Student: The target is ferrous iron transport protein A from Listeria, possibly just one domain of it, and the binder is an antibody Fv with a heavy and a light chain. Here are the sequences we start from.
Target: MSKQLNQAVIGEYVTITSLHITNPKLEKRLLSLGCKEGCEICIKQKGLFGGPCTFETKGQYISIRNCDACDIMVEVR
Starting antibody, heavy then light: VH: EVKLHQSGAELVNPGASVKISCKAPGYTDTSRFFEWVKQRPGHGLEWIGEINSLVGKANYNEKFKDKATFTADTSSNTAYMQLSSLTSDDSAVYYCAKDLLNYWGQGTTVTVSS VL: DIELTQSPSSMYASLGERVTITCKASQDIDENVNWFQQKPGKSPKTLIYHADNLMDGVPSRFSGSGSGQDYSLIISSLEFEDMGIYYCLQFVTLPFTFGGGTKLELK

The predicted pose of the binder on its target:
Amino acid sequence: MSKQLNQAVIGEYVTITSLHITNPKLEKRLLSLGCKEGCEICIKQKGLFGGPCTFETKGQYISIRNCDACDIMVEVR
Amino acid sequence: EVKLHQSGAELVNPGASVKISCKAPGYTDTSRFFEWVKQRPGHGLEWIGEINSLVGKANYNEKFKDKATFTADTSSNTAYMQLSSLTSDDSAVYYCAKDLLNYWGQGTTVTVSS
Amino acid sequence: DIELTQSPSSMYASLGERVTITCKASQDIDENVNWFQQKPGKSPKTLIYHADNLMDGVPSRFSGSGSGQDYSLIISSLEFEDMGIYYCLQFVTLPFTFGGGTKLELK
């Protein structure tokens, strides 16, 4: 069952099931890393009180606002 | 203030090994990563690596891949770093940290006798 | 590896003075930067995470700013307790790397 990125457990590996990115900067960063549906990622940090969430793919760390995390759907494999 | 508790100071002979522990408070800690940092006088801070305590996967700084080994015990919320084949260059204060280095332990001083 | 260059390496400042410490990265680190304070004999303490987010319990006189390759830690009005060494860290790619530190001393 798919869930939003910010609902994933820190440290578990998840697979992106859909991307509906509204933030153009985030979209370009994901594209440059080749990170699309089917990409495996790991949540490294969840920010409190609207602070950024950080996930990792292929040794690269991507920090996003919690509002942008809703644009990324994932599932545990 | 979240406090990580590290094991005490070690005085060891060259060629020996040491194992440093780092215990995090369990009931409020949702971070699954422990990170390790070395500090020598005059050399600043060096990131040694990290361990994902949920799955047991470690990532090492290449400089330390043959020196440090990480393990974790999820039941006690404790991480360990073993340092092997110690030389005088390994004499340092070693810190553990969590949450992308937002919370730090008190440090463990390792002294390798000459 | 990403190199972080802190400036200045050391400085003297007076109580009440505005202090700025800079951290320049060898490549874009996408605001994936933390700032730490270390007092003599103590472990590092995180002040700022993700470039400009103040850690809980850190005085509001501390702030962070920057983007791309250029970041700053600012103390709006220096207090005696702010003496120590300040470090930046990048966490955009492995291995994570620290700046060389900035020693802040009372004038």
What does the site look like?

Tutor: It is mostly strand surface: G11, E12 and Y13, then C42 to Q45, T54, and Q60 to S63. Helix residues K25 and R29 and loop residues I10, P52, G59 and R65 complete it. So it mixes small greasy patches with several positive charges. In the starting model, heavy E50 pairs with target K44, light D30 with K25 and R29, and heavy L100 rests on Q45 and T54. Antibody residues are numbered straight along each chain. Both the structures and the verdicts on binding come from computation; nothing here has been measured.

Student: The first variant carries light L94F. L94, in CDR-L3, lies against target Y61. Following this mutation, how does the binder compare with the incumbent in its predicted binding to the target?

Tutor: It is predicted to bind worse, so the incumbent stays. F94 still lies against Y61, so the listed contact doesn't explain the drop. Phenylalanine's greater bulk may suit this spot less well.

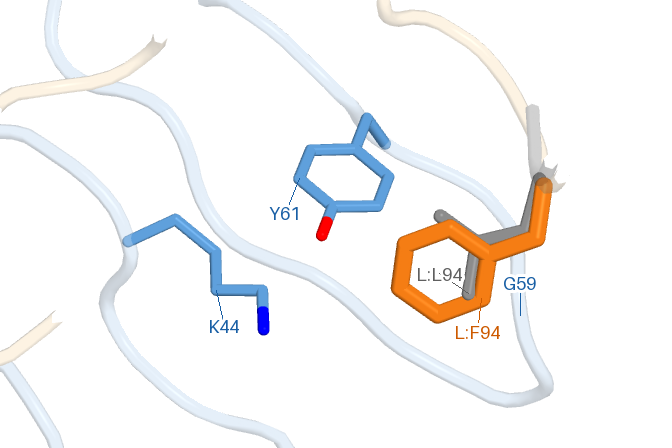
Light L94F with target residues K44, G59 and Y61; the old side chain is gray, the new one orange and the target blue. These views use one predicted model apiece and draw its polar contacts as dashes; the text counts only contacts that most of the models share.

Student: Next is heavy R32Y, in CDR-H1. R32 leans on target I10 and G11. Relative to the incumbent, would this be expected to raise or lower predicted binding?

Tutor: Neither; predicted binding is about the same, and the incumbent stays. Y32 only grazes V9 and I10. Elsewhere, heavy L100 gains contact with K44, while light H50 trades hydrogen bonds to Q45 and T54 for contact with S63. The position probably contributes little to predicted binding, since swapping a charged side chain for an aromatic one changes so little.

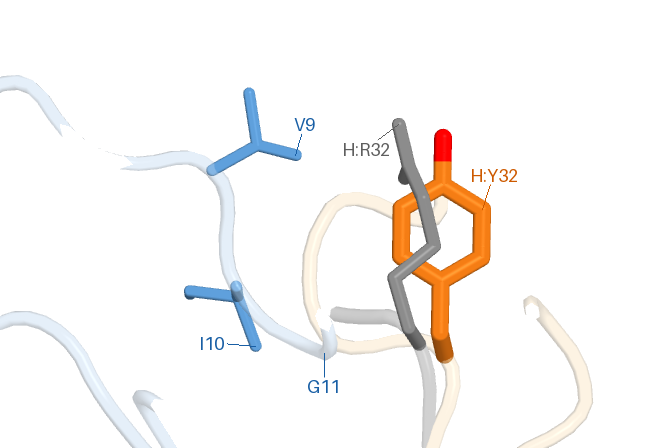
Heavy R32Y with target residues V9, I10 and G11.

Student: Now two mutations together: heavy F33W and light F91W. F33 sits against target I10, G11 and K44; F91 lightly touches T54, Y61 and S63. True or false: compared with the incumbent, this pair changes predicted binding very little.

Tutor: False; predicted binding deteriorates, and by a wide margin. The incumbent stays. The model finds no dependable placement for this variant, so there are no new contacts to interpret. Tryptophan is larger than phenylalanine, and crowding is a plausible cause, but the pair doesn't show which position is at fault.

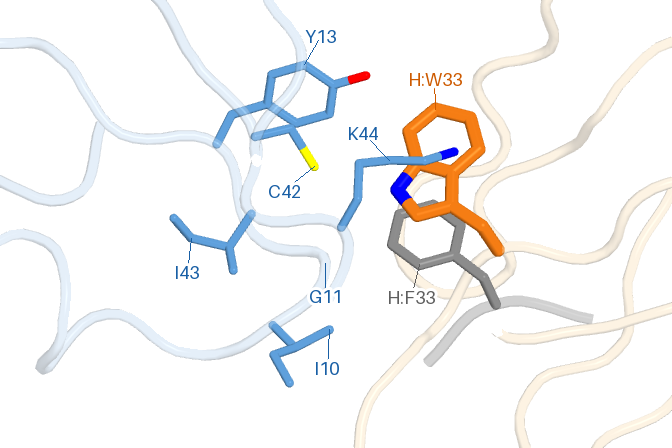
Heavy F33W with target residues I10, G11, Y13, C42, I43 and K44.

Student: Heavy L100Y changes CDR-H3, where L100 rests on target Q45 and T54. How does this variant compare with the incumbent?

Tutor: It is predicted to bind far worse, and the incumbent stays. Again the predicted complex is too uncertain to read contacts from. Tyrosine is bulkier than leucine and adds a polar hydroxyl, which may be poorly accommodated here.

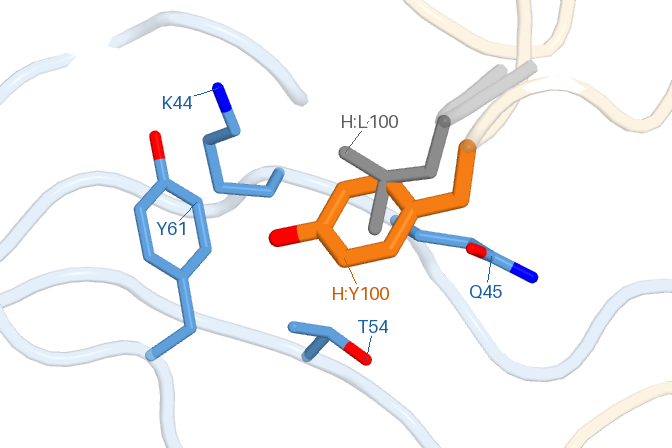
Heavy L100Y with target residues K44, Q45, T54 and Y61.

Student: Staying in CDR-H3, heavy N102L replaces a residue that only brushes target Q45. Should we expect predicted binding to go up or down?

Tutor: Neither, most likely; the prediction is about level, and the incumbent stays. L102 brushes Q45 and L48, and heavy R32 loses its contact with G11. A side chain that touches the target so lightly probably has little influence, polar or greasy.

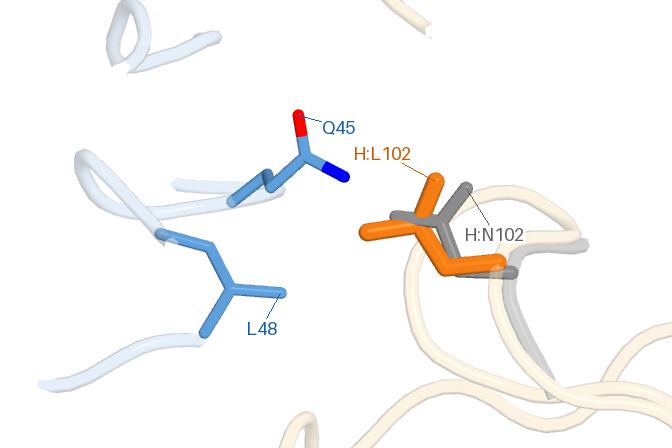
Heavy N102L with target residues Q45 and L48.

Student: Back to heavy 33, this time as F33I. In the incumbent, F33 sits against target I10, G11 and K44. True or false: this mutation changes predicted binding very little.

Tutor: False; predicted binding improves, and this variant becomes the incumbent. I33 keeps all three contacts. Nearby, heavy V55 now meets Y13, K57 hydrogen-bonds to Y13, and L100 reaches K44. In exchange, R32 loses G11 and D99 loses a hydrogen bond to Q45. A smaller greasy side chain may simply fit better here.

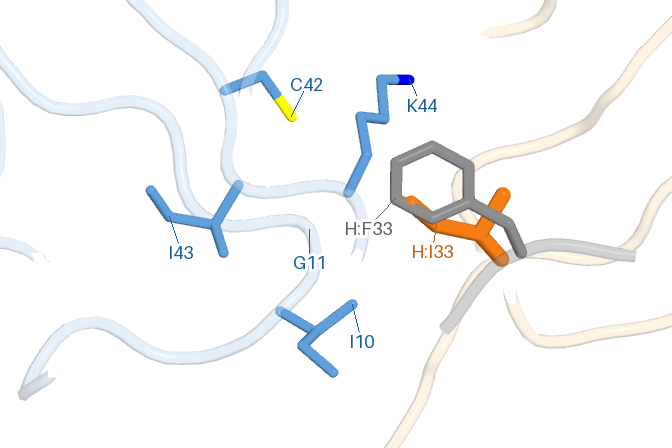
Heavy F33I with target residues I10, G11, C42, I43 and K44.

Student: From that new incumbent, a variant combines heavy I33M with light L94T. I33 touches target I10, G11 and K44; L94 touches Y61 and shares a backbone-to-backbone hydrogen bond with G59. How does the pair compare?

Tutor: It is predicted to bind comparably, so the incumbent stays. M33 keeps only K44, while T94 keeps both of L94's contacts. The pair is tolerated together, though two opposing effects could be cancelling out.

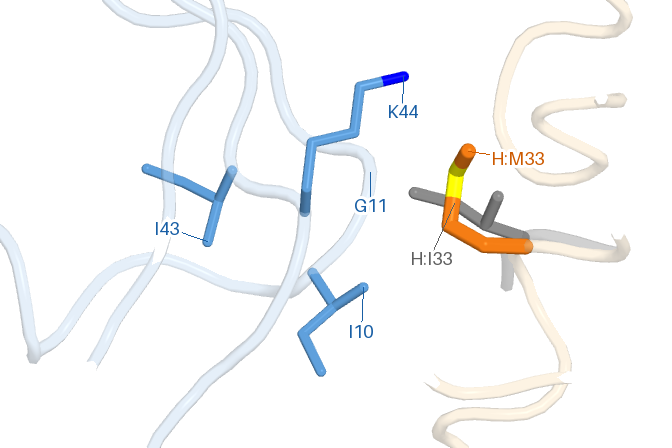
Heavy I33M with target residues I10, G11, I43 and K44.

Student: Heavy E50L replaces the CDR-H2 glutamate that forms a salt bridge with target K44. Would that be expected to raise or lower predicted binding?

Tutor: The prediction is that it lowers binding, and by a lot; the incumbent stays. The model offers no trustworthy arrangement for this variant. The likely reason is charge: leucine cannot pair with the lysine as glutamate does.

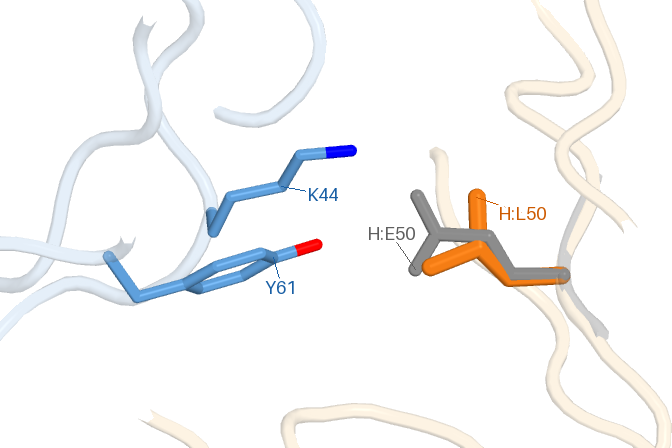
Heavy E50L with target residues K44 and Y61, the variant laid onto the earlier design's pose.

Student: Two light-chain mutations come next, D30T and V92T. D30 has a salt bridge with target R29, and V92 shares a backbone-to-backbone hydrogen bond with Y61. True or false: together they change predicted binding very little.

Tutor: False; predicted binding improves, and this variant is the new incumbent. That is surprising, because T30 only skims R29 and the salt bridge is gone. T92 keeps its backbone bond. Heavy D99 regains a hydrogen bond to Q45, and light L94 now also meets G59. These contacts don't clearly explain the gain, and the pair can't tell us which threonine matters.

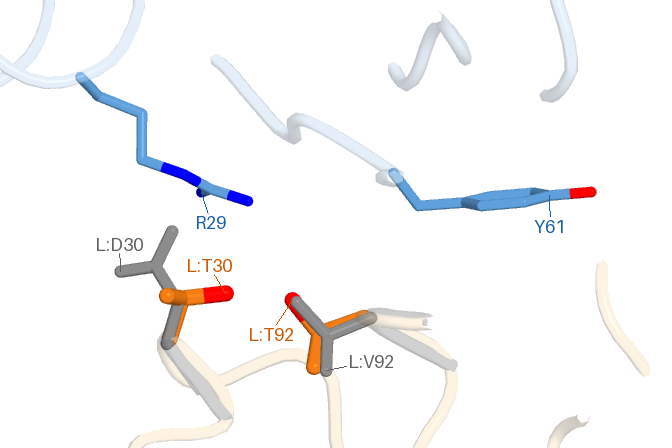
Light V92T and D30T with target residues R29 and Y61.

Student: On that background, heavy L54H is paired with heavy K57W, both in CDR-H2. L54 covers target G11 and E12, while K57 lightly touches Y13. How does this variant compare with the incumbent?

Tutor: It is predicted to bind far worse, and the incumbent stays. W57 gains both packing and a hydrogen bond with Y13, but H54 holds no lasting contact. Heavy I33 also loses I10, and light L94 loses G59. Losing leucine's greasy contact may outweigh what tryptophan gains, though the two mutations aren't separated.

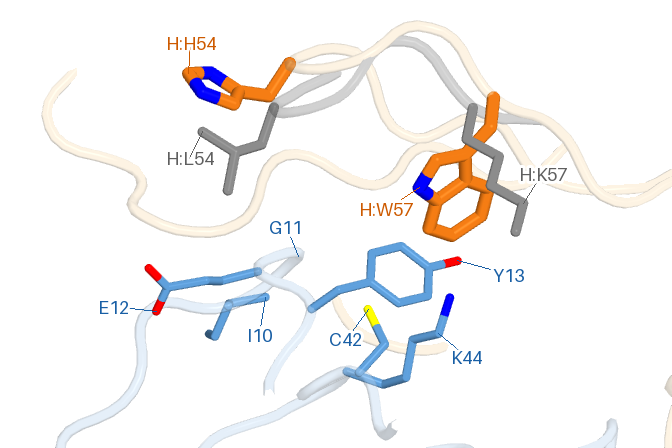
Heavy L54H and K57W with target residues I10, G11, E12, Y13, C42 and K44.

Student: Light L94F returns, now on the current incumbent. Here L94 touches target G59 and Y61 and also has the backbone bond with G59. Should predicted binding go up or down?

Tutor: Down, according to the prediction, and steeply; the incumbent stays. F94 keeps Y61 but loses both contacts with G59. Light T93 picks up a hydrogen bond to G59's backbone but no longer packs against Q60, and heavy I33 loses I10 and G11. As before, phenylalanine may be too bulky for this spot.

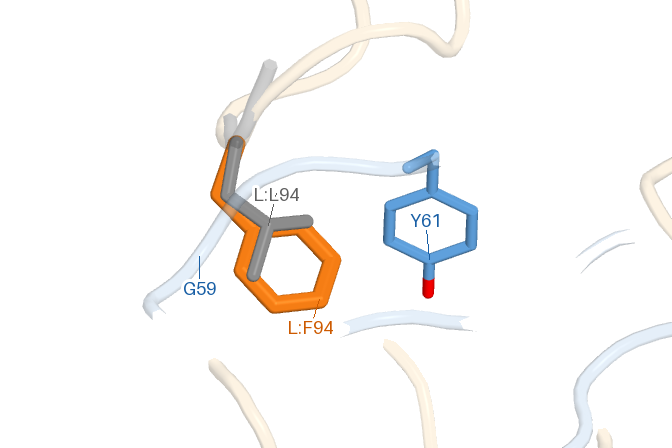
Light L94F with target residues G59 and Y61.

Student: Heavy N52G replaces a side chain that hydrogen-bonds to the backbone of target G11 and packs there too. True or false: predicted binding changes very little.

Tutor: True, according to the prediction; the incumbent stays. Glycine has no side chain to replace those contacts, and G52 holds none of its own. Heavy L54 loses G11 as well. The asparagine's contacts look good on paper, but probably add little to predicted binding.

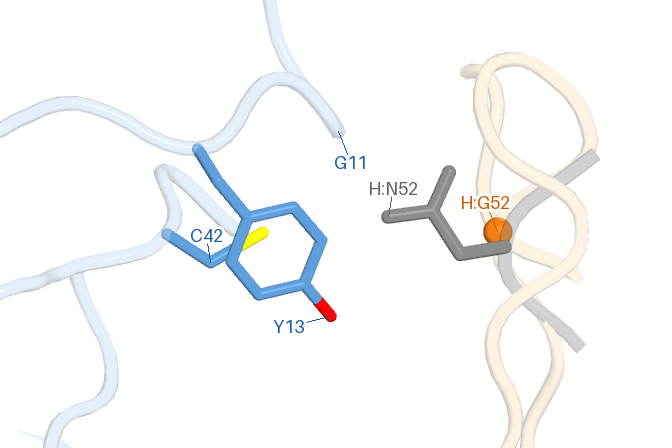
Heavy N52G with target residues G11, Y13 and C42.

Student: Now heavy D99E and heavy L100Y together. D99 packs against target Q45 and hydrogen-bonds to it through both backbone and side chain; L100 touches Q45, T54 and Y61. How does the variant compare?

Tutor: It is predicted to bind far worse, and the incumbent stays. Once more, no reliable complex emerges. L100Y alone gave a similar predicted drop on an earlier incumbent, so it may account for this one. D99E can't be judged from the pair.

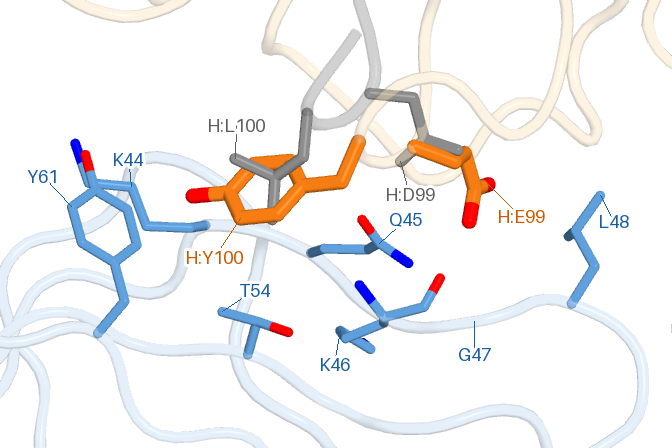
Heavy L100Y and D99E with target residues K44, Q45, K46, G47, L48, T54 and Y61.

Student: Heavy K57I swaps a charged residue that lightly touches target Y13 for a greasy one. Would it be expected to raise or lower predicted binding?

Tutor: The prediction is that it lowers binding, so the incumbent stays. I57 actually packs more firmly against Y13, while light L94 loses its contact with G59. The added contact doesn't translate into better predicted binding, and the contacts alone don't settle why.

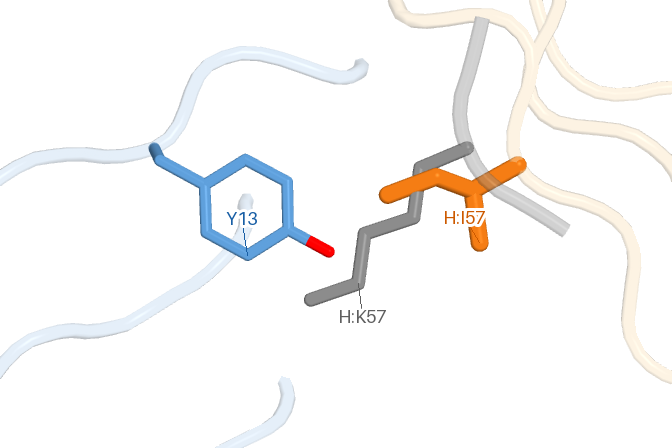
Heavy K57I with target residue Y13.

Student: The next variant joins heavy N52Q with light T92L. N52 holds target G11, and T92 has its backbone bond with Y61. True or false: predicted binding changes little.

Tutor: False; predicted binding deteriorates, and the incumbent stays. Q52 hydrogen-bonds to Y13 instead of holding G11. L92 keeps its backbone bond and adds contact with Q60. Light Y49 gains P52 and H50 gains S63, but heavy E50 loses a hydrogen bond to Y61, L54 loses G11 and V55 loses Y13. Those losses may matter, but neither mutation can be blamed alone.

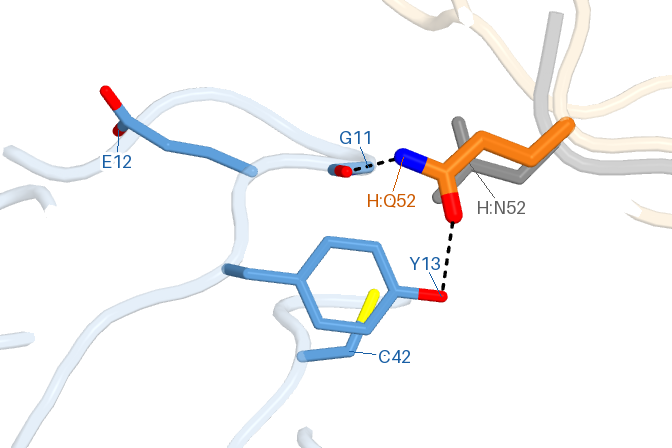
Heavy N52Q with target residues G11, E12, Y13 and C42.

Student: Light N53L changes a CDR-L2 residue with no lasting contact to the target. How does this variant compare with the incumbent?

Tutor: It is predicted to bind better, and it becomes the incumbent. L53 rests on P52, joined there by light Y49. Light D52 forms a salt bridge with R65, and H50's backbone hydrogen-bonds to R65. Heavy I33 loses I10 and G11. Leucine probably helps by giving the greasy proline a greasy partner.

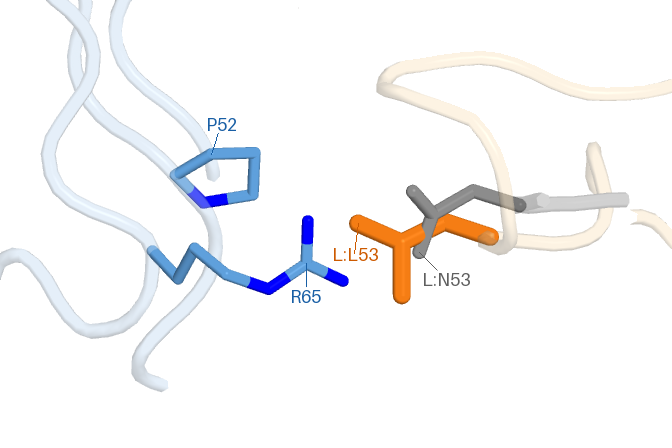
Light N53L with target residues P52 and R65.

Student: So which design comes out on top, and how far has it moved?

Tutor: That last variant is the overall best, predicted to bind far better than the starting antibody. It carries heavy F33I and light D30T, V92T and N53L.
Final antibody, heavy then light: VH: EVKLHQSGAELVNPGASVKISCKAPGYTDTSRIFEWVKQRPGHGLEWIGEINSLVGKANYNEKFKDKATFTADTSSNTAYMQLSSLTSDDSAVYYCAKDLLNYWGQGTTVTVSS VL: DIELTQSPSSMYASLGERVTITCKASQDITENVNWFQQKPGKSPKTLIYHADLLMDGVPSRFSGSGSGQDYSLIISSLEFEDMGIYYCLQFTTLPFTFGGGTKLELK

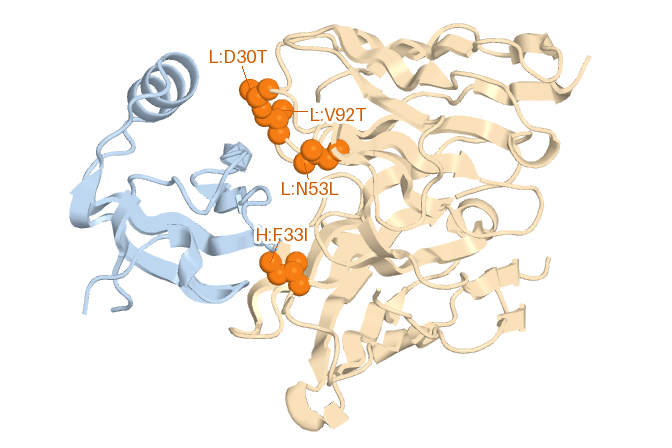
The whole final complex, with the target pale blue, the antibody pale orange and the side chains that differ from the start as orange spheres.

Student: What, then, does this target want from a binder?

Tutor: The predictions favor an acidic side chain facing target K44: keep heavy E50. They favor leucine at heavy 100, against Q45, T54 and Y61, and disfavor tyrosine there. At heavy 33, isoleucine is predicted to beat phenylalanine; methionine looks tolerable, though it was tested alongside L94T, and tryptophan is a risk, though it was tested alongside F91W.

In the light chain, leucine suits position 94, beside G59 and Y61, while phenylalanine is predicted to weaken binding on two backgrounds. Leucine at 53 suits P52. Threonines at 30 and 92 are favored as a pair; in the final model both hydrogen-bond to R29, but their separate worth is unknown.

Keep lysine at heavy 57: isoleucine is predicted to be worse despite touching Y13 more. Leucine at heavy 54 covers G11 and E12 and seems worth keeping, though its only replacement came together with K57W. Heavy 32 and 102 tolerate the changes tried, so they look like freer positions. Heavy 52 tolerates glycine, though glutamine there, paired with T92L, is predicted to be worse. Above all, don't just count contacts: some variants gain them and are still predicted to bind worse.